How do you cover exposed aromatic rings and a patch of leucines while also satisfying the acids and bases scattered among them? That is the problem at this mostly helical site on a HEPN domain-containing protein from Chloroflexota, and the binder facing it is a 68-residue, three-helix minibinder. All structures and binding outcomes here are computed, not measured.

Target, possibly one domain of the full protein: MTDPETQTEKHTRLARQLLDDAKHEIAAGDLVQGSEKLWGATSQALMAYCASRGIPHSKYANRRHAAFQLAEQMGNPFIRATFGVAESCHSNFYNDWMEQEHLDGYLPDIEALVNIVLDARAEQ

Starting binder: SLSPKERRVRDHYQELAGTFEPEDVAEMAQDAIDFLDADDDDGDDDDDEDKEIVRRAAAIVLAELAAA

Here is the predicted structure of the unmutated complex.
């Protein structure tokens, strides 16, 4: 089978790879790199979700809207709150303020968020 | 020499370039810039510097990939 990868498949793969990289980096104490990859994994998961529905996904505002809409549709405020954690992880990329204890707690939350979003992409 | 922030950002995109295709690395850099644009207060503070650091780091890394 040599068919090209779809945008949904690409963003799913990128999300999972970034999340896996973040896990290794946070475990190794590379907190700035790891936190940015938690943001990246979240972004890629939302891109996969949006691509599966044929809606815009190239802008941050598109992905934020999708996250909030999904939180409302599922009645799951964890989605909105944890997207905010991902935004803070991106802030940490520039400001280097997060400690190991913060990221050890955030990682499982971000992983859960990524899994929720990727599951939603598959339920088209 | 590079400041600590400049080094972190350059190192991040270099690591991404070792794992992901150039198109994907470019998209990730643009995502970071778009986030900073949404948070920009007046254009003369740290957010503008951060955007330029990302642009420069991504441009250098992507140019190296294209030359390879």
């Amino acid at each position: 089978m040599t068919d090209p990868e779809t945008q949904t498949e690409k963003h799913t793969r990128l999300a999972r790879q970034l999340l896996d990289d973040a896990k290794h980096e946070i475990a190794a104490g590379d907190l700035v790199q790891g936190s940015e990859k938690l943001w990246g994994a979240t972004s890629q998961a939302l891109m996969a979700y949006c691509a599966s529905r044929g809606i815009p996904h190239s802008k941050y505002a598109n992905r934020r809207h999708a996250a909030f809409q999904l939180a409302e549709q599922m009645g799951n405020p964890f989605i909105r709150a944890t997207f905010g954690v991902a935004e803070s992880c991106h802030s940490n990329f520039y400001n280097d303020w997060m400690e190991q204890e913060h990221l050890d707690g955030y990682l499982p939350d971000i992983e859960a968020l990524v899994n929720i979003v990727l599951d939603a992409r598959a339920e088209q | 020499s590079l400041s600590p922030k400049e080094r972190r950002v350059r190192d991040h995109y270099q690591e991404l370039a070792g794992t992901f295709e150039p198109e994907d690395v470019a998209e990730m850099a643009q995502d970071a810039i778009d986030f900073l644009d949404a948070d920009d207060d007046d254009g003369d503070d740290d957010d503008d510097e951060d955007k330029e650091i990302v642009r420069r780091a991504a441009a250098i890394v992507l140019a190296e990939l294209a030359a390879a």

Each round makes replacements in the parent, meaning the best design so far.

Round 1 combines R8Q and D34E. Binder R8, in helix 1, rests against target V32 and makes backbone-mediated hydrogen bonds with Q33 and Y94. Binder D34, in helix 2, only grazes target S58, K59 and Y60. For this binder, the pair is predicted to hinder binding, so the parent stays. No reliable pose emerges. Glutamine may lack the reach and charge that arginine supplies, but the two replacements are not separated here.

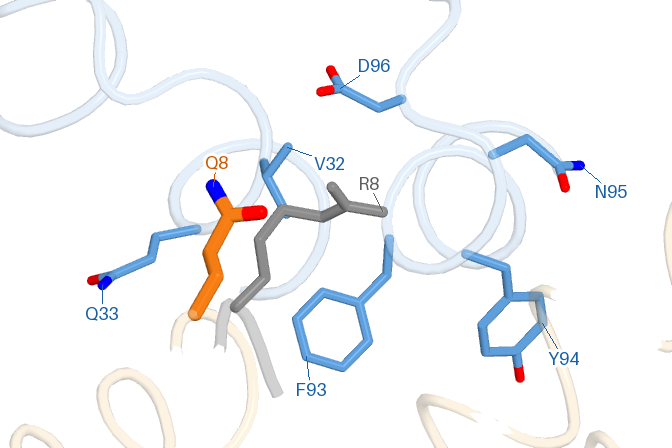
R8Q near target V32, Q33, Y94 and D96, with the old side chain gray, the new one orange and target residues blue. These views use one predicted model apiece and draw its polar contacts as dashes; the text counts only contacts that most of the models share.

Round 2 tries R8Y with D31Y. Binder R8 has the contacts just described, while D31, in helix 2, hydrogen bonds to target S43 and forms a salt bridge with target R63. The model suggests that the pair leaves affinity far lower than before, and it is dropped. The variant cannot be placed with confidence. Plausibly, bulky neutral rings are poor substitutes for charged groups with specific polar partners.

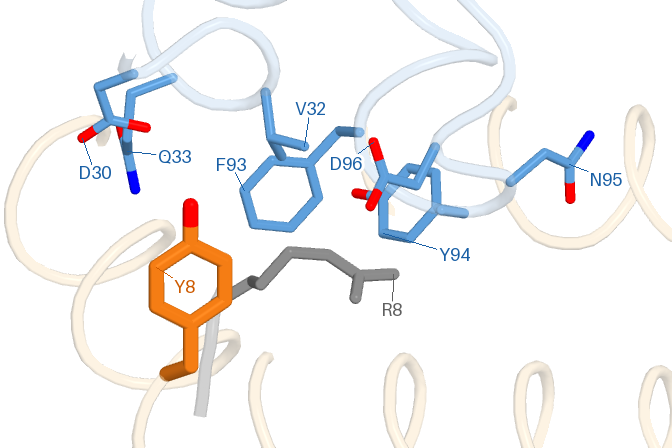
R8Y beside target V32, Q33, F93 and Y94.

Round 3 makes E15A and D31P. Binder E15, in helix 1, pairs with target K37 but also lies near the acidic target E25; binder D31 still engages target S43 and R63. Introduced into this binder, the pair is a predicted setback and is not kept. There is no trustworthy pose to inspect, but neither new residue can form a salt bridge, and proline, lacking a backbone NH, may also disturb helix 2.

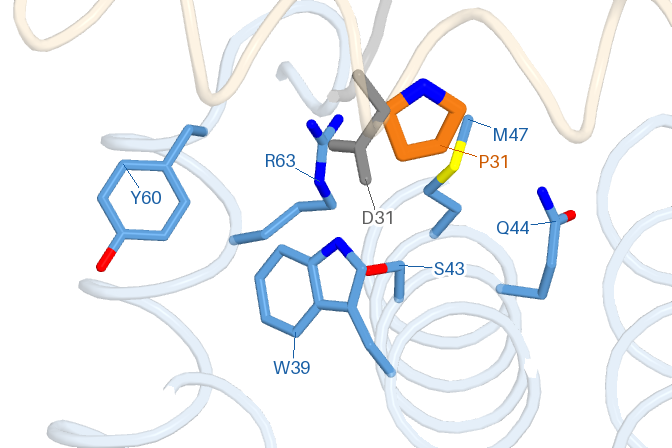
D31P facing target W39, S43 and R63.

Round 4 brings T19E and A32L. Binder T19, at the end of helix 1, leans on target Q17, and A32, in helix 2, hardly reaches target H90 and Y94. For this pair, the model expects binding to rise, and both replacements enter the parent. Binder L32 now sits against target H90 and F93, while binder R8 trades its earlier hydrogen bonds for contact with target F93 and a salt bridge to target D96. Binder E19 lands near target D21, an unpromising meeting of acids. Leucine filling space beside the rings is therefore the likelier explanation, though it is not tested alone.

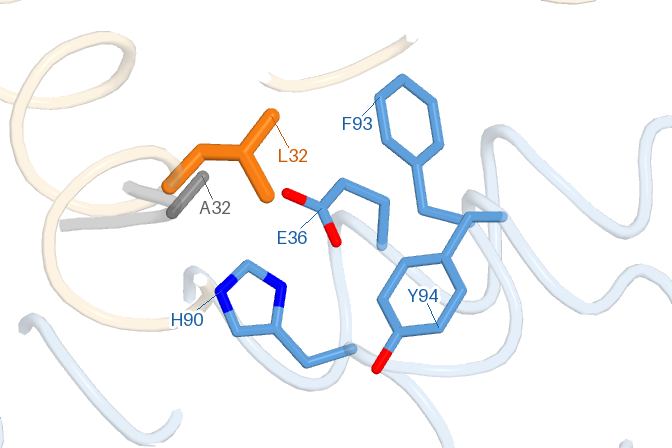
A32L beside target H90, F93 and Y94.

Round 5 makes E19M, L32E and K51H. Binder E19 neighbors target D21, binder L32 covers target H90 and F93, and binder K51, in helix 3, lies against target Y94. The prediction is that the trio probably leaves the binder holding on about as tightly, so the parent stands. M19 touches target L18 and D21. E32 hydrogen bonds to target H90 and Y94 but approaches the like-charged target E36, and H51 has no lasting contact. Gains and losses may be cancelling.

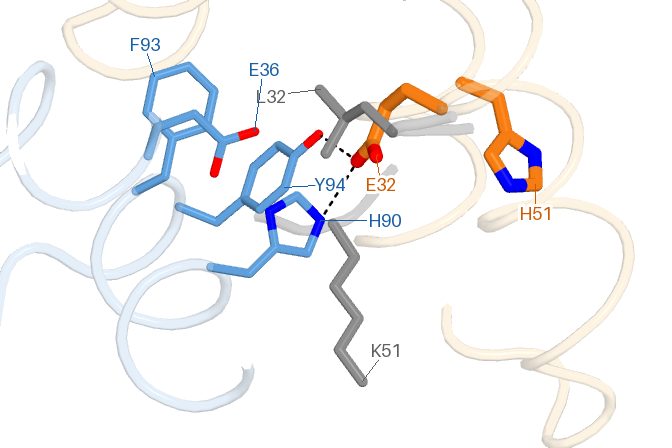
L32E and K51H around target E36, H90, F93 and Y94.

Round 6 is D31I alone. In this parent, the aspartate hydrogen bonds to target W39 and pairs with target R63. Compared with the parent, the variant's predicted binding is worse, and D31 stays. Isoleucine finds target M47 but gives up both polar interactions, and binder L32 and L36 lose their contacts with the target's rings. This suggests that a carboxylate near arginine is worth more here than extra nonpolar surface.

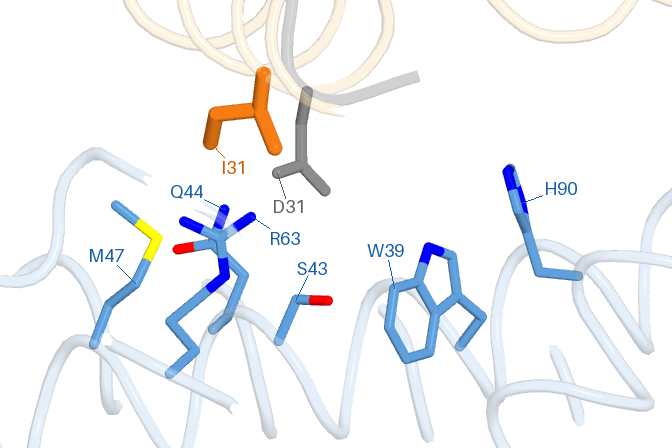
D31I among target W39, M47, R63 and H90.

Round 7 pairs K51N with V54N, two helix 3 positions that both press against target Y94. For this binder, the combination is predicted to hinder binding severely, and it is discarded. No dependable pose results. Short, polar asparagines would probably cover a tyrosine ring less well than valine and the hydrocarbon stem of lysine, and they are also poor helix formers.

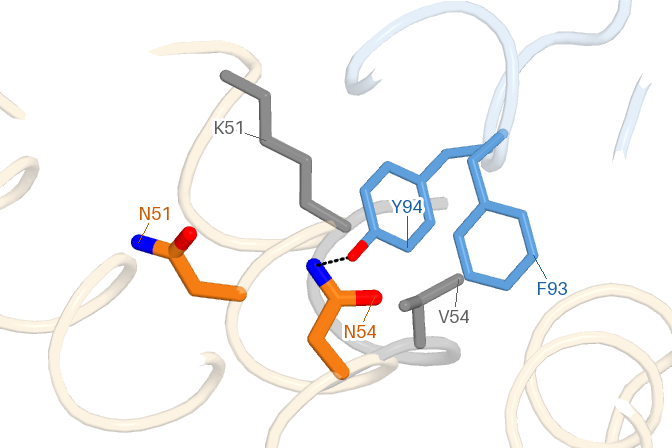
V54N and K51N next to target F93 and Y94.

Round 8 makes Y13W and D47I. Binder Y13, in helix 1, just brushes target E36, while D47, in helix 3, contacts target Y94. The model suggests that affinity ends up far lower, so the parent is unchanged. Without a reliable pose, the cause is a guess: tryptophan could crowd its neighbors, or isoleucine could be ill suited to the polar edge near target N95.

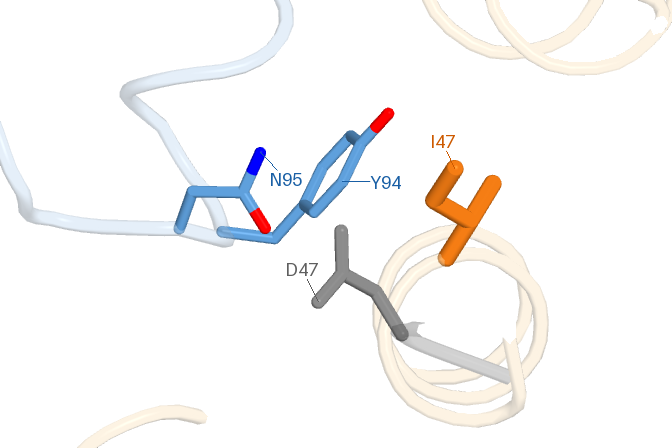
D47I overlaid on the parent's pose, near target Y94 and N95.

Round 9 tries V9I and K51R. Binder V9, in helix 1, sits on target F93, and binder K51 on target Y94. Introduced together, they are a large predicted setback, and neither is kept. I9 still meets target F93, but R51 only skims target Y94, and binder R8 and D47 lose contact with those respective rings. The fit there may be exacting, although such modest shifts do not fully explain so large a drop.

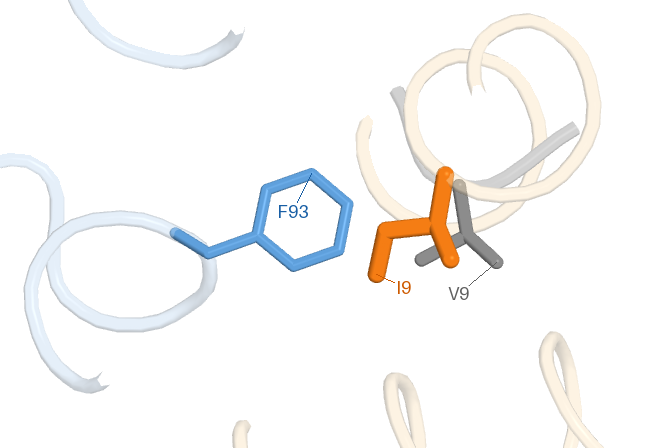
V9I against target F93.

Round 10 is V54L, at a helix 3 position touching target Y94. For this replacement, the model expects binding to fall, so valine remains. Leucine still reaches the ring, but binder D47 no longer does. The longer side chain may nudge the local packing out of place; being hydrophobic is apparently not enough.

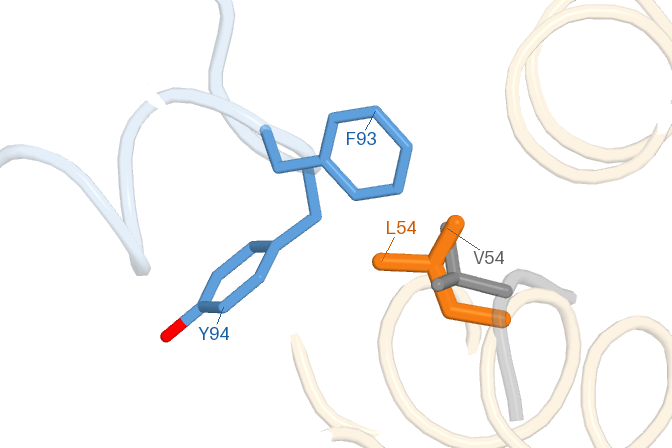
V54L beside target F93 and Y94.

Round 11 is L36I, in helix 2, where leucine also lies against target Y94. By prediction, it probably leaves the binder gripping more tightly, and I36 joins the parent. The tyrosine contact persists, while binder D31 gains a hydrogen bond to target H90, binder F35 reaches target E87 and binder V54 reaches target F93. Some helix 1 contacts are lost. Because the two side chains are isomers, the benefit presumably comes from shape, with branching nearer the backbone letting helix 2 seat differently.

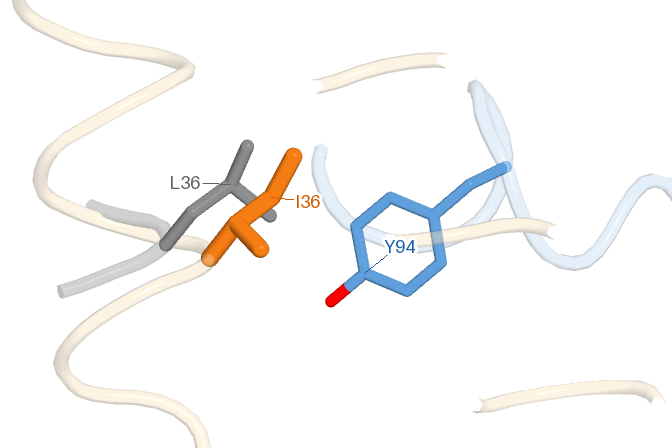
L36I against target Y94.

Round 12 combines V9I with D24R. Binder V9 contacts target F93, and D24, in helix 2, lies against target K10 and L14, forming a salt bridge with the lysine. Set against the parent, the variant's computed binding is far worse, and it is dropped. Its pose is uncertain. Arginine would turn attraction to target K10 into repulsion, but V9I also appears in round 9's steep fall, so the charge reversal cannot take all the blame.

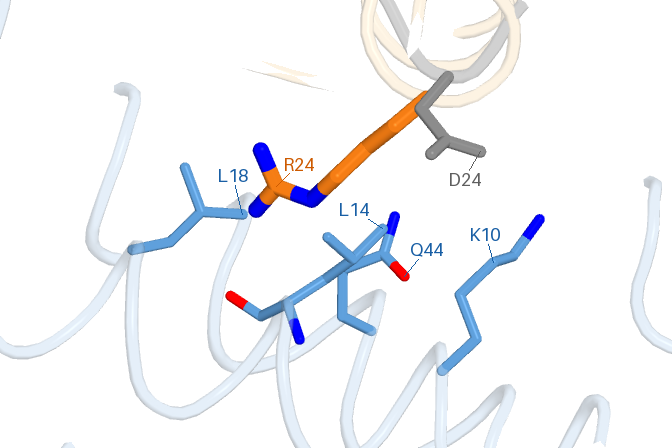
D24R overlaid on the parent's pose, near target K10, L14 and L18.

Round 13 makes H12N, E19T and K51R. Binder H12, in helix 1, nestles among target E36, K37 and F93; binder E19 is near target D21, and binder K51 on target Y94. For this binder, the set is predicted to hinder binding greatly and is not carried forward. No convincing pose is found. Asparagine may underfill the histidine's space, but K51R, shared with round 9, is also a suspect.

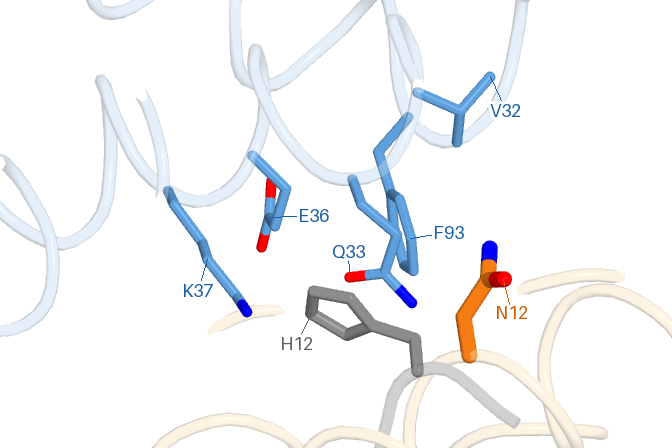
H12N among target Q33, E36, K37 and F93.

Round 14 is H12Y alone, replacing the same ring beside target E36, K37 and F93. The model suggests that affinity stays about where it was, and the parent keeps histidine. Tyrosine preserves those contacts and adds target Q33. Either flat ring seems able to fill this space, and an added contact need not bring a gain.

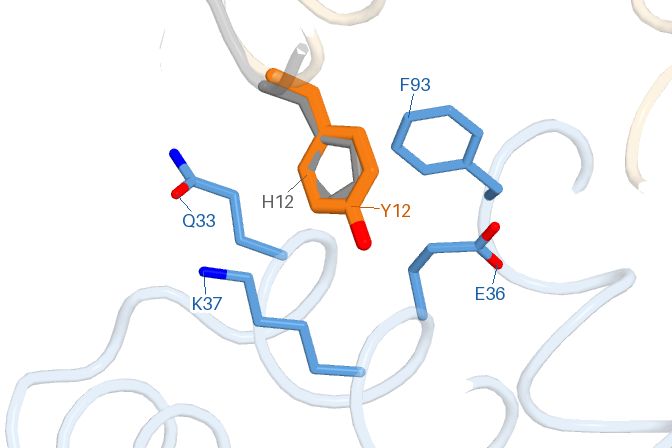
H12Y among target Q33, E36, K37 and F93.

Round 15 pairs D39R with K51L. Binder D39, in the loop after helix 2, hydrogen bonds to target Y94, which binder K51 also touches. Introduced into this binder, the pair is a modelled setback and is left behind. L51 keeps contact with the tyrosine, but R39 scarcely reaches it, and binder V54 slips off target F93. Altered packing or charge could be responsible, and neither replacement is isolated.

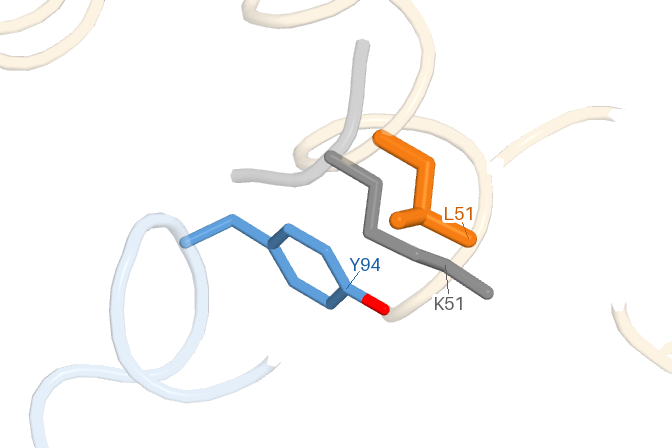
K51L against target Y94.

Round 16 makes D34E and D39Q. Binder D34 has no persistent partner in this parent, and D39 has its hydrogen bond to target Y94. For this pair, the model expects binding to rise, and both are carried forward. E34 lies against target K59 and hydrogen bonds to the backbone of target Y60, whereas Q39 only grazes the target's Y94. Glutamate's extra methylene plausibly supplies missing reach. D34E also appears in round 1's loss, so any benefit is either outweighed there by R8Q or dependent on context.

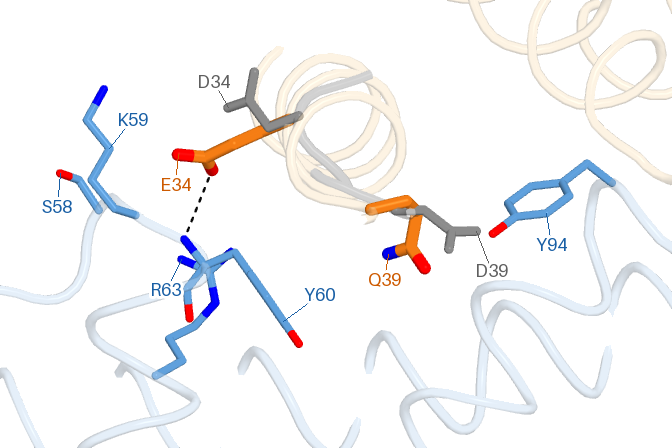
D34E and D39Q near target K59, Y60 and Y94.

Round 17 brings E19R, D47E and I60R. Binder E19 sits near target D21, binder D47 touches target Y94 and hydrogen bonds to target N95, and binder I60, in helix 3, makes no regular target contact. Compared with the parent, predicted binding is better, and all three are kept. R19 forms a salt bridge with target D21, despite approaching target K37. E47 retains the hydrogen bond to target N95, and R60 stays clear of the interface. Turning repulsion into attraction at position 19 is the most natural reading, though the other replacements may contribute.

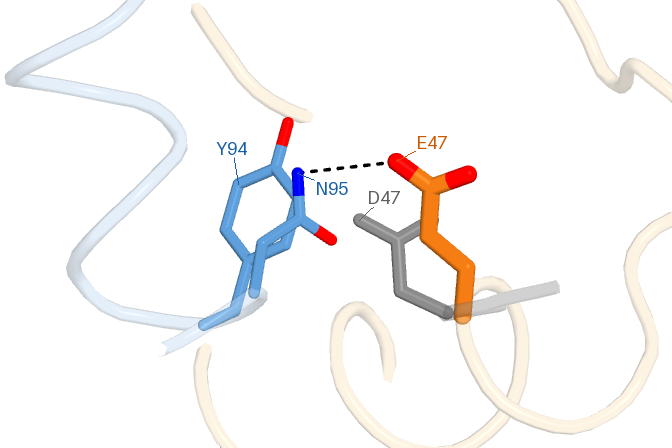
D47E beside target Y94 and N95.

That design is the best overall, predicted to bind far better than the start. Relative to the starting sequence it carries T19R, A32L, D34E, L36I, D39Q, D47E and I60R, and its interface is modelled with confidence.

Final binder: SLSPKERRVRDHYQELAGRFEPEDVAEMAQDLIEFIDAQDDDGDDDEDEDKEIVRRAAARVLAELAAA

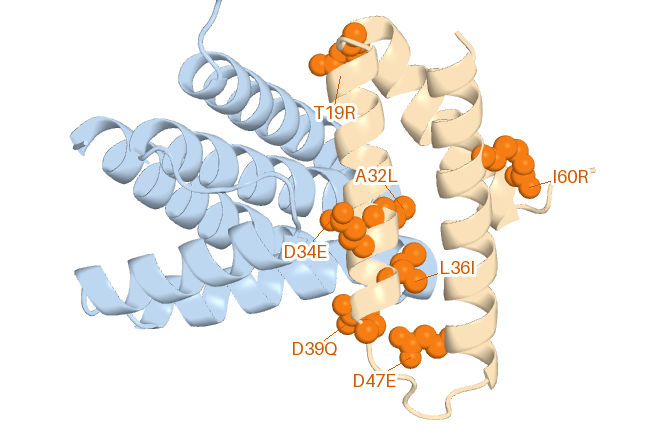
The final complex, with the target pale blue, the binder pale orange and side chains that differ from the start as orange spheres.

So what does this target want? The predictions favor a closely fitted cover for target H90, F93 and Y94, built from binder V9, L32, F35, I36, K51 and V54, with histidine or tyrosine at binder position 12. Shape matters: single replacements favor isoleucine over leucine at 36 and valine over leucine at 54. Binder F20 covers target L14 and L18, though it is never varied.

Around that core, the predictions favor complementary charges. The clearest case is binder D31 against target R63. With support only from combined replacements, they also favor binder R8 facing target D96, E15 facing target K37, R19 facing target D21, D24 facing target K10 and E34 reaching target K59. They disfavor removing the acid at 31, and they disfavor combinations that replace R8, reverse the charge at 24, put asparagines against target Y94, or include the seemingly mild V9I or K51R.